# Varying a nanobody against holo-[acyl-carrier-protein] synthase

The target, a bacterial holo-[acyl-carrier-protein] synthase: MSLHGIGVDIVDIARIQRLLDRHGERFLARCFRPGELGSAADGRDRFGLAARVAGRWAVKEACLKAMGGDLRGIPYADIEVSREQGAGPSVTLHGRAAAAHADRGGGRILASLSHERRAAVGMVVIEG

The starting nanobody: EVQLVESGGGLVQAGGSLRLSCVASGIDLRNQLNAWYRQPPGNERDWVATIFNKIKMYADSVKGRFTVSRDNAKNTLYLQMNSLEPEDTATYYCWDDKYQIWGQGTLVTVSS

This is the structural model for those sequences.
């Protein structure tokens, strides 16, 4: 068993809130798949949305770092982050991200995230 | 001490190109949310483009003609403006979200 990669990223939740306030639909459409953020994505729980976005964003960035960092042309939506109630996040790769992962040898992708009032942290490990 | 300084504005004929620069000092632009805005004469400041990590977003009026980019080594934000139109005449400002600051602006005049 070996590790093929590791990545970590820290995201300021207030910055995500300002990004959502100014560019909401544009930002979300560029970065997330339909349904990826769950039913509350349309703003009914706006405070909680920024934290959810920040957490998933941190995992997407961590995943790109774990895969080698310079993966031009890979849309963030190709790195789908899901989190079921009571479970940690999981990563599903699509399109170019999936192809790049396979080309680098594949392997299981493990993810974790956490947040507090001001920041979210995402971490990704890729097993060999 | 913390400041953004735009440059590269000037007079250009319609159809021409200009590249604006915004040099940051006292702050690090790496992985920050930065933007370009413009203020046409006698009007409000309008959003033009935003860069955040690898994400670039553009106002509909400039999409396909303008490109925002950042050089982290030079701590500089850029706006490449192609196929300029008289309606692009404005003072262009750069913006840093972390410190909530504007540059002083650079004037772009597009003549027909």
């Amino acid at each position: 068993m070996s590790l093929h990669g590791i990545g970590v990223d820290i995201v300021d939740i207030a910055r995500i809130q300002r990004l959502l306030d100014r560019h909401g639909e544009r930002f979300l459409a560029r970065c997330f798949r339909p349904g990826e953020l769950g039913s509350a994505a349309d703003g009914r729980d706006r405070f909680g949305l920024a934290a959810r976005v920040a957490g998933r964003w941190a995992v997407k960035e961590a995943c790109l770092k774990a895969m080698g960092g310079d993966l031009r042309g890979i849309p963030y939506a190709d790195i789908e982050v899901s989190r079921e109630q009571g479970a940690g996040p999981s990563v599903t790769l699509h399109g170019r991200a999936a192809a790049a992962h396979a080309d680098r040898g594949g392997g299981r992708i493990l993810a974790s995230l956490s947040h507090e009032r001001r920041a979210a942290v995402g971490m990704v490990v890729i097993e060999g | 001490e913390v400041q953004l300084v735009e440059s590269g504005g000037g007079l250009v004929q319609a159809g021409g190109s200009l590249r604006l620069s915004c040099v940051a000092s006292g702050i690090d632009l790496r992985n920050q949310l930065n933007a370009w805005y413009r203020q046409p004469p006698g009007n409000e400041r309008d959003w033009v483009a935003t860069i955040f990590n690898k994400i670039k977003m553009y106002a509909d009026s400039v999409k396909g003609r303008f490109t925002v980019s950042r050089d982290n080594a030079k701590n500089t934000l850029y706006l490449q403006m192609n196929s300029l139109e008289p309606e692009d005449t404005a003072t262009y400002y750069c913006w840093d979200d972390k410190y909530q600051i504007w540059g002083q602006g650079t004037l772009v005049t597009v003549s027909s």

The site is largely helical. Target arginines R15, R18, R22, R26 and R30 lie beside a hydrophobic patch that includes L19, F27 and W57. The nanobody meets it mainly through CDR2, with help from CDR1, CDR3 and the framework. Residues are numbered sequentially along each chain, not by an antibody scheme.

All structures and binding effects here are computed, and none has been measured. Each design makes one swap in the template, meaning the best nanobody so far.

## F52Q

Binder F52, in CDR2, packs against target R15, I16, L19 and W57. With glutamine there, predicted affinity falls far below the template's. No reliable binding pose emerges, probably because a small polar amide cannot replace a ring on this hydrophobic patch.

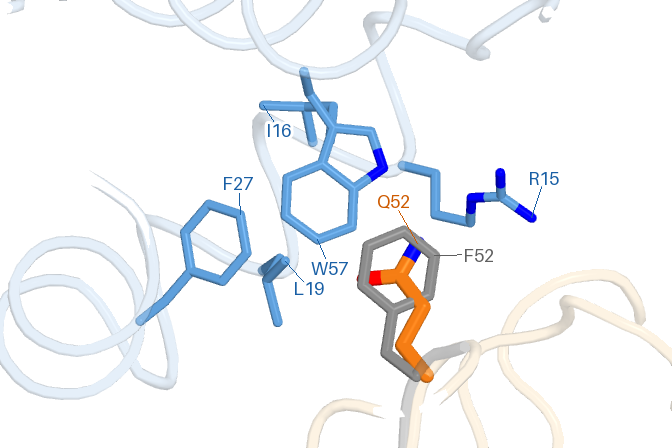
F52Q laid onto the template's pose near target R15, I16, L19 and W57, with the old side chain gray, the new one orange and target residues blue. These views use one predicted model apiece and draw its polar contacts as dashes; the text follows the consensus of the predictions, so the two can differ.

## F52Y

Tyrosine adds a hydroxyl to the same ring. The variant is predicted to be a better binder than the template. Y52 keeps target R15, L19 and W57 but loses I16. Binder Q32 takes over from N31 in hydrogen bonding to target R15, and binder K54 gains a hydrogen bond to the backbone of target I74. The ring seems to preserve the packing, while the benefit may come from these nearby adjustments. F52Y is carried forward.

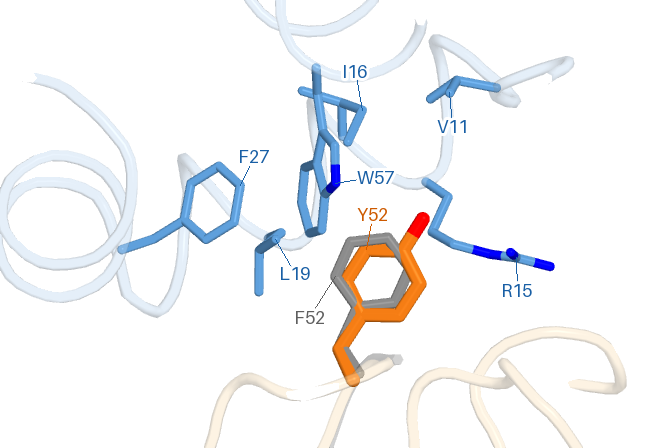
F52Y with target R15, I16, L19 and W57.

## D97L

Binder D97, in CDR3, forms salt bridges with target R15 and R18. Swapping it for leucine is a predicted loss for binding. The nanobody adopts a different pose, in which L97 has no lasting contact. Removing the charge likely removes an anchor.

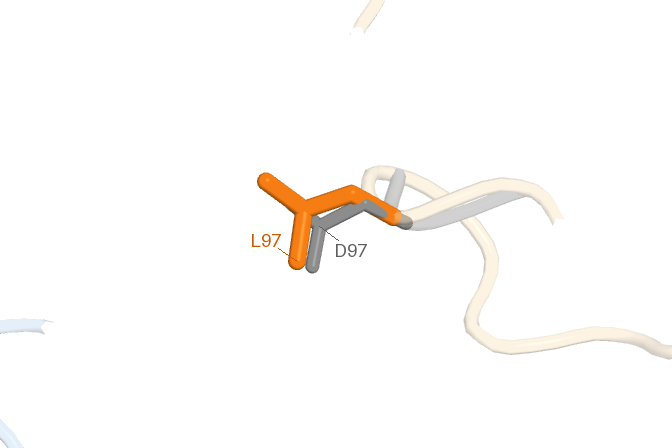
D97L with the template laid onto the new pose, and no target residue close enough to draw.

## M57L

Binder M57, in CDR2, rests on target H23, R26 and F27. Set against the template, the leucine variant is indistinguishable in modelled binding. L57 touches the same residues, although binder K54 loses its bond to target I74. Either hydrophobic side chain appears adequate, and M57 stays.

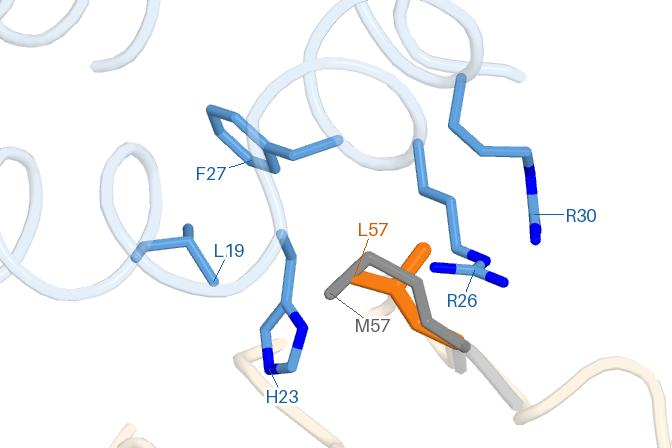
M57L with target H23, R26 and F27.

## D97W

Tryptophan replaces the binder aspartate that pairs with target R15 and R18. Predicted affinity drops steeply, and no dependable pose is found. The large ring lacks the negative charge and may also be hard to accommodate.

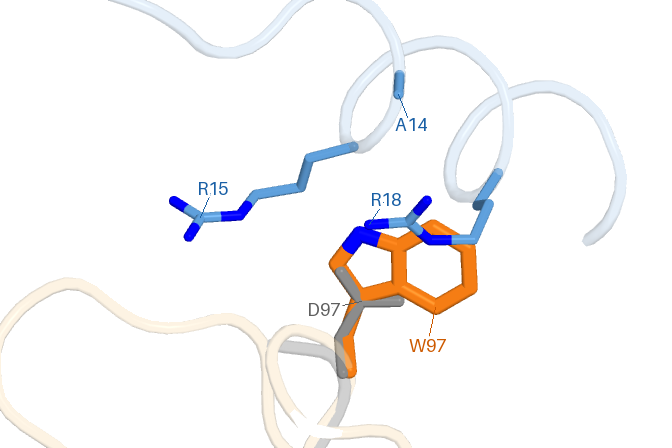
D97W laid onto the template's pose near target A14, R15 and R18.

## D97E

Glutamate lengthens the acid facing target R15 and R18 by one carbon. The model makes this variant a worse binder than the template. Yet E97 keeps both salt bridges and packs on both arginines, and the backbone of binder Y58 gains a hydrogen bond to target R26. The contacts do not explain the loss.

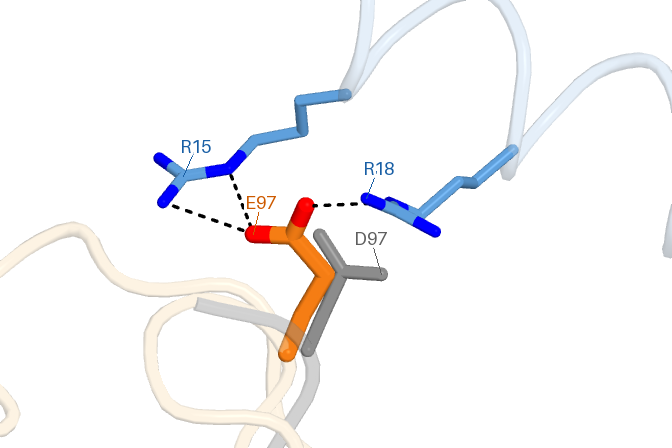
D97E with target R15 and R18.

## Y58F

Binder Y58, in CDR2, only grazes target R26. Removing its hydroxyl is predicted to be binding-neutral. F58 is just as peripheral, suggesting that the hydroxyl contributes little. The template is unchanged.

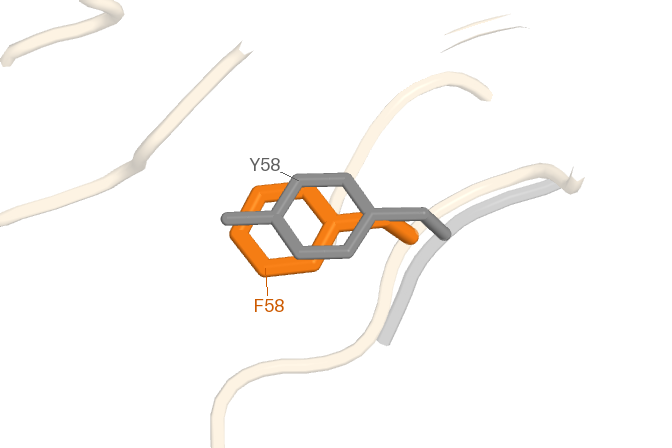
Y58F, with no target residue close enough to draw.

## T50H

Binder T50, in CDR2, packs on target H23 and hydrogen bonds to it. With histidine there, computed binding is about equal to the template's. H50 keeps both interactions and also reaches target L19 and R22, while binder W47 loses its packing on target R26. The gains and the loss may cancel, and T50 stays.

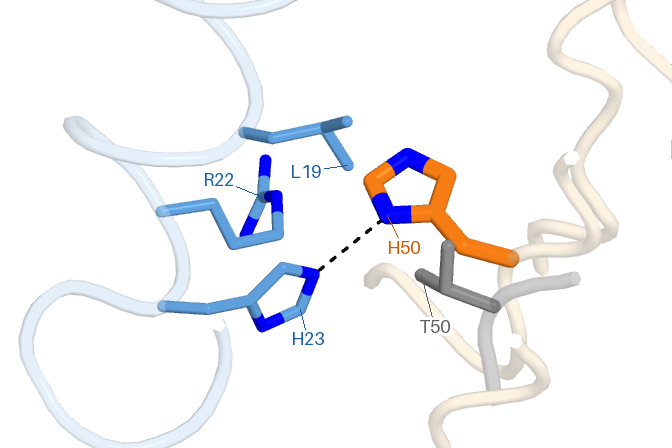
T50H with target L19, R22 and H23.

## D97F

Phenylalanine takes the place of binder D97 and its salt bridges to target R15 and R18. Expected affinity falls sharply, and the model settles on no convincing pose. As with tryptophan, a ring seems a poor substitute for the acid.

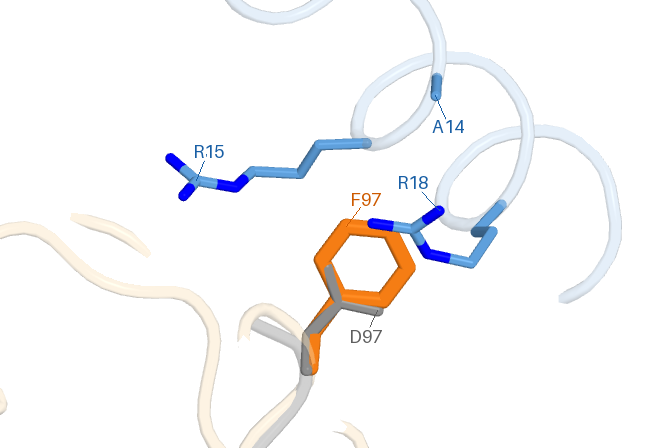
D97F laid onto the template's pose near target A14, R15 and R18.

## Y58H

Histidine puts a smaller, more polar ring where binder Y58 brushes target R26. The variant is predicted to bind as well as the template. H58 also makes only glancing contact, which probably explains the tolerance. Y58 is retained.

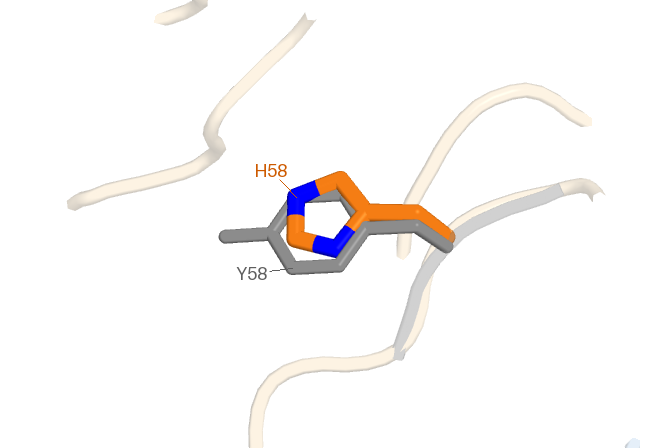
Y58H, with no target residue close enough to draw.

## K54R

Binder K54, in CDR2, packs on target Y76 and hydrogen bonds to the backbone of target I74. Arginine here is a predicted gain for binding. R54 keeps both contacts and adds packing on target L64 and a hydrogen bond to the backbone of target L71, while binder T50 stops packing on target H23. Arginine's broad guanidinium group can donate hydrogen bonds in several directions, which likely suits this loop's carbonyls. K54R joins F52Y in the template.

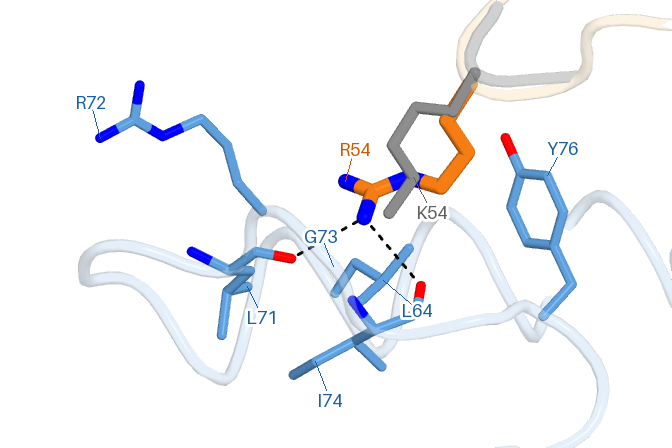
K54R with target L64, L71, I74 and Y76.

## D97E

Glutamate is now tried with R54 present, where binder D97 still pairs with target R15 and R18. Its modelled binding is inferior to the template's. E97 again packs on both arginines and keeps the salt bridges, so the contacts give no clear cause.

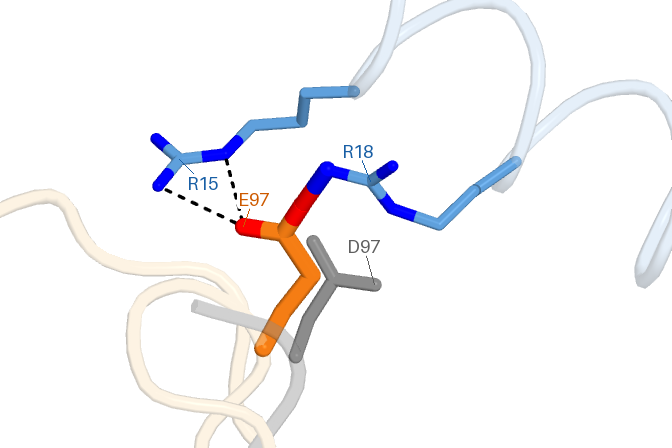
D97E with target R15 and R18.

## L33M

Binder L33, in CDR1, lies against target R15 and L19. With methionine, predicted affinity stays level. M33 covers the same pair, and the backbone of binder N31 regains its hydrogen bond to target R15. A flexible hydrophobic chain apparently does the same job, and L33 is kept.

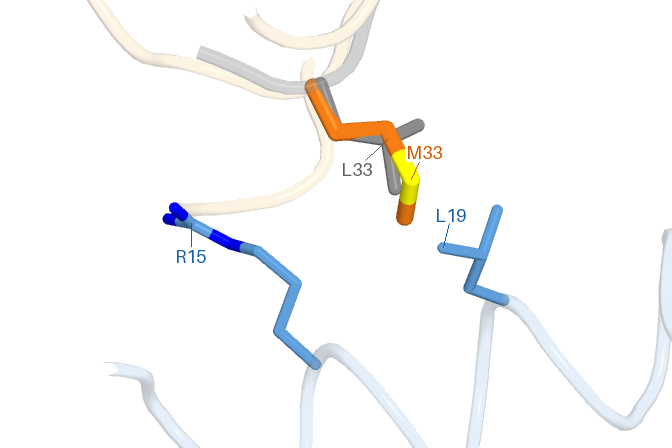
L33M with target R15 and L19.

## N53R

Binder N53, in CDR2, hydrogen bonds to target E61. The arginine variant is expected to be a better binder than the template. In place of that bond, R53 forms a salt bridge with target D9, hydrogen bonds to the backbone of target I10 and packs on target W57. Its length and charge probably let it reach an acidic spot on this strand. The template now carries F52Y + K54R + N53R.

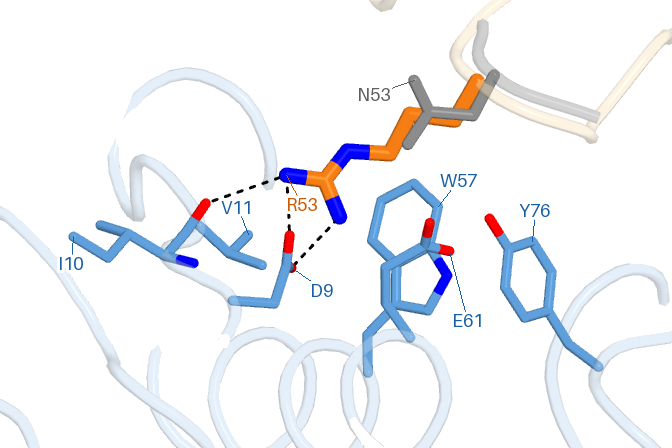
N53R with target D9, I10, W57 and E61.

## D97E

With R53 in place, glutamate again replaces the binder aspartate that bridges target R15 and R18. The swap is a computed loss for binding. E97 keeps the bridges and adds packing, and binder R53 even gains a salt bridge to target E61. The shorter acid may hold a better geometry, though the contacts do not show it.

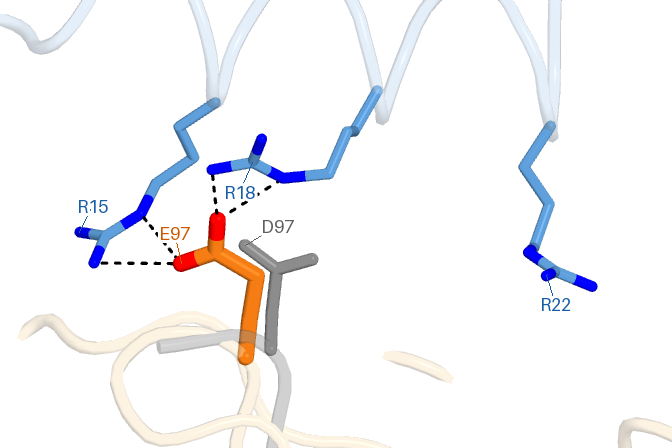
D97E with target R15, R18 and R22.

## I55L

Binder I55, in CDR2, nestles among target F27, R30, C31, W57 and Y76. The leucine variant cannot be told from the template in predicted binding. L55 keeps all but Y76, which now hydrogen bonds to the backbone of binder R54. Binder R53 trades packing on target W57 for a salt bridge to target E61. These shifts seem to balance, and I55 stays.

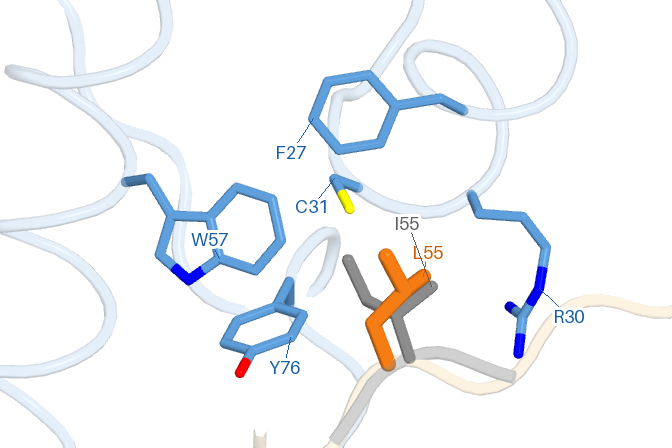
I55L with target F27, R30, C31, W57 and Y76.

## R30K

The binder's own R30, in CDR1, has no persistent contact with the target. With lysine, modelled affinity holds steady. K30 is equally unengaged, as might be expected of a like-charged swap outside the interface. It is not carried forward.

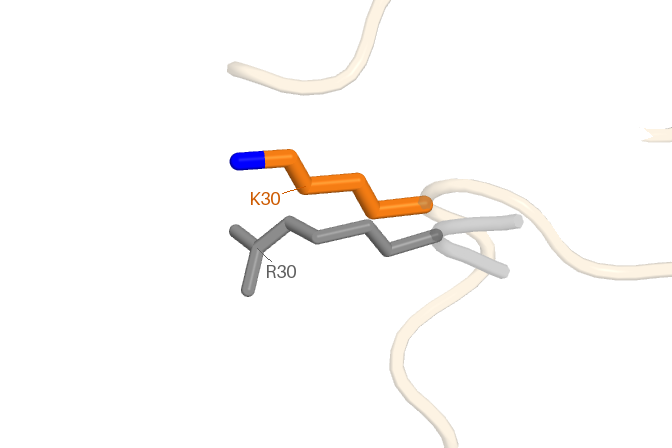
Binder swap R30K, with no target residue close enough to draw.

## L33R

Arginine replaces the binder leucine that packs on target R15 and L19. The variant is predicted to be a far worse binder than the template, with no trustworthy pose. Since methionine is tolerated, the likely problem is a bulky positive group on a hydrophobic contact ringed by target arginines.

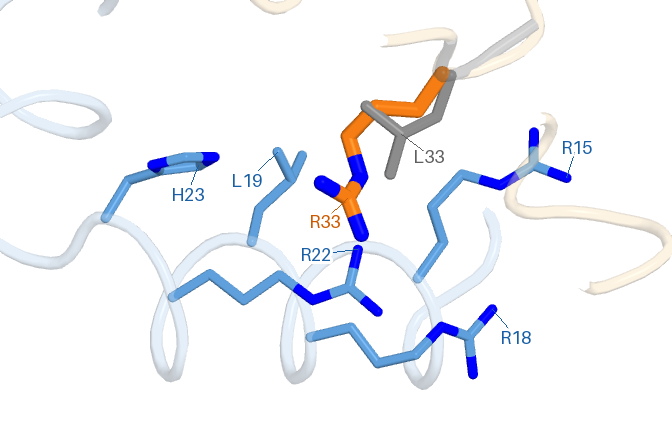
L33R laid onto the template's pose near target R15, R18, L19 and R22.

## D97I

Isoleucine puts a branched hydrophobic side chain where binder D97 pairs with target R15 and R18. This is a large predicted loss for binding. The pose changes and I97 finds no stable partner, again suggesting that the salt bridges help position the nanobody.

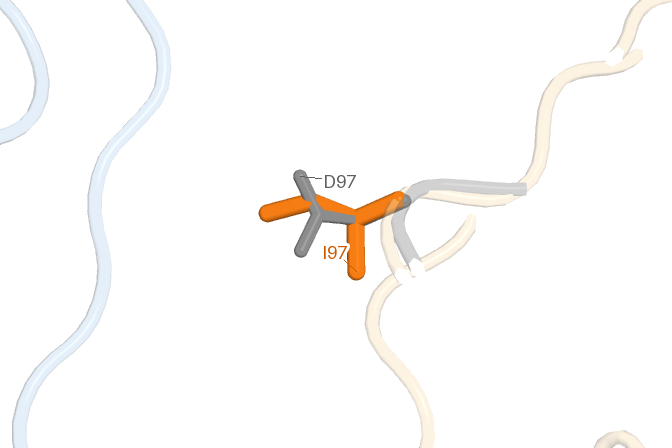
D97I with the template laid onto the new pose, and no target residue close enough to draw.

## The resulting nanobody

The best design is F52Y + N53R + K54R: EVQLVESGGGLVQAGGSLRLSCVASGIDLRNQLNAWYRQPPGNERDWVATIYRRIKMYADSVKGRFTVSRDNAKNTLYLQMNSLEPEDTATYYCWDDKYQIWGQGTLVTVSS

It is predicted to bind far better than the starting nanobody, although its modelled interface is only moderately certain.

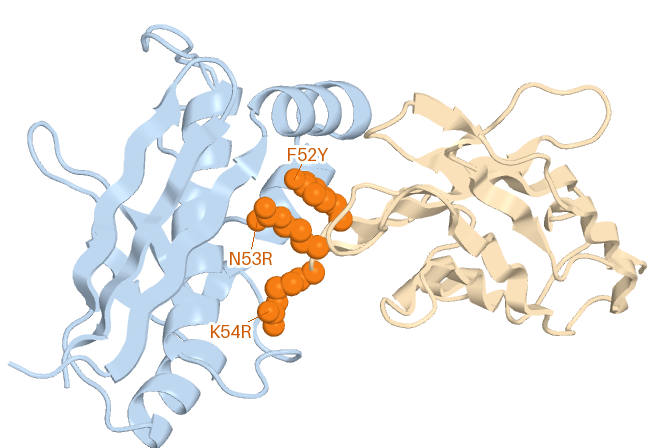
The final complex, with the target pale blue, the binder pale orange and the swapped side chains as orange spheres.

## What this target wants from a binder

The predictions favor an interface built around CDR2. Binder position 52 needs an aromatic ring against target R15, L19 and W57, with tyrosine preferred to phenylalanine. Arginine is favored at 53, reaching target D9 and I10, and at 54, reaching the backbone of the target loop around L71.

Hydrophobic side chains suit binder positions 33 (leucine or methionine), 55 (isoleucine or leucine) and 57 (methionine or leucine). In CDR3, the predictions favor aspartate at 97, facing target R15 and R18, over every replacement tried. Framework W47 and D60 also engage target R26 but are untested. The swaps tried at binder positions 30, 50 and 58 make little predicted difference.

The models argue against glutamine at 52, arginine at 33, and hydrophobic residues or even glutamate at 97. Charge appears to need local matching: positive toward the target's acids and backbone carbonyls, negative toward its arginines.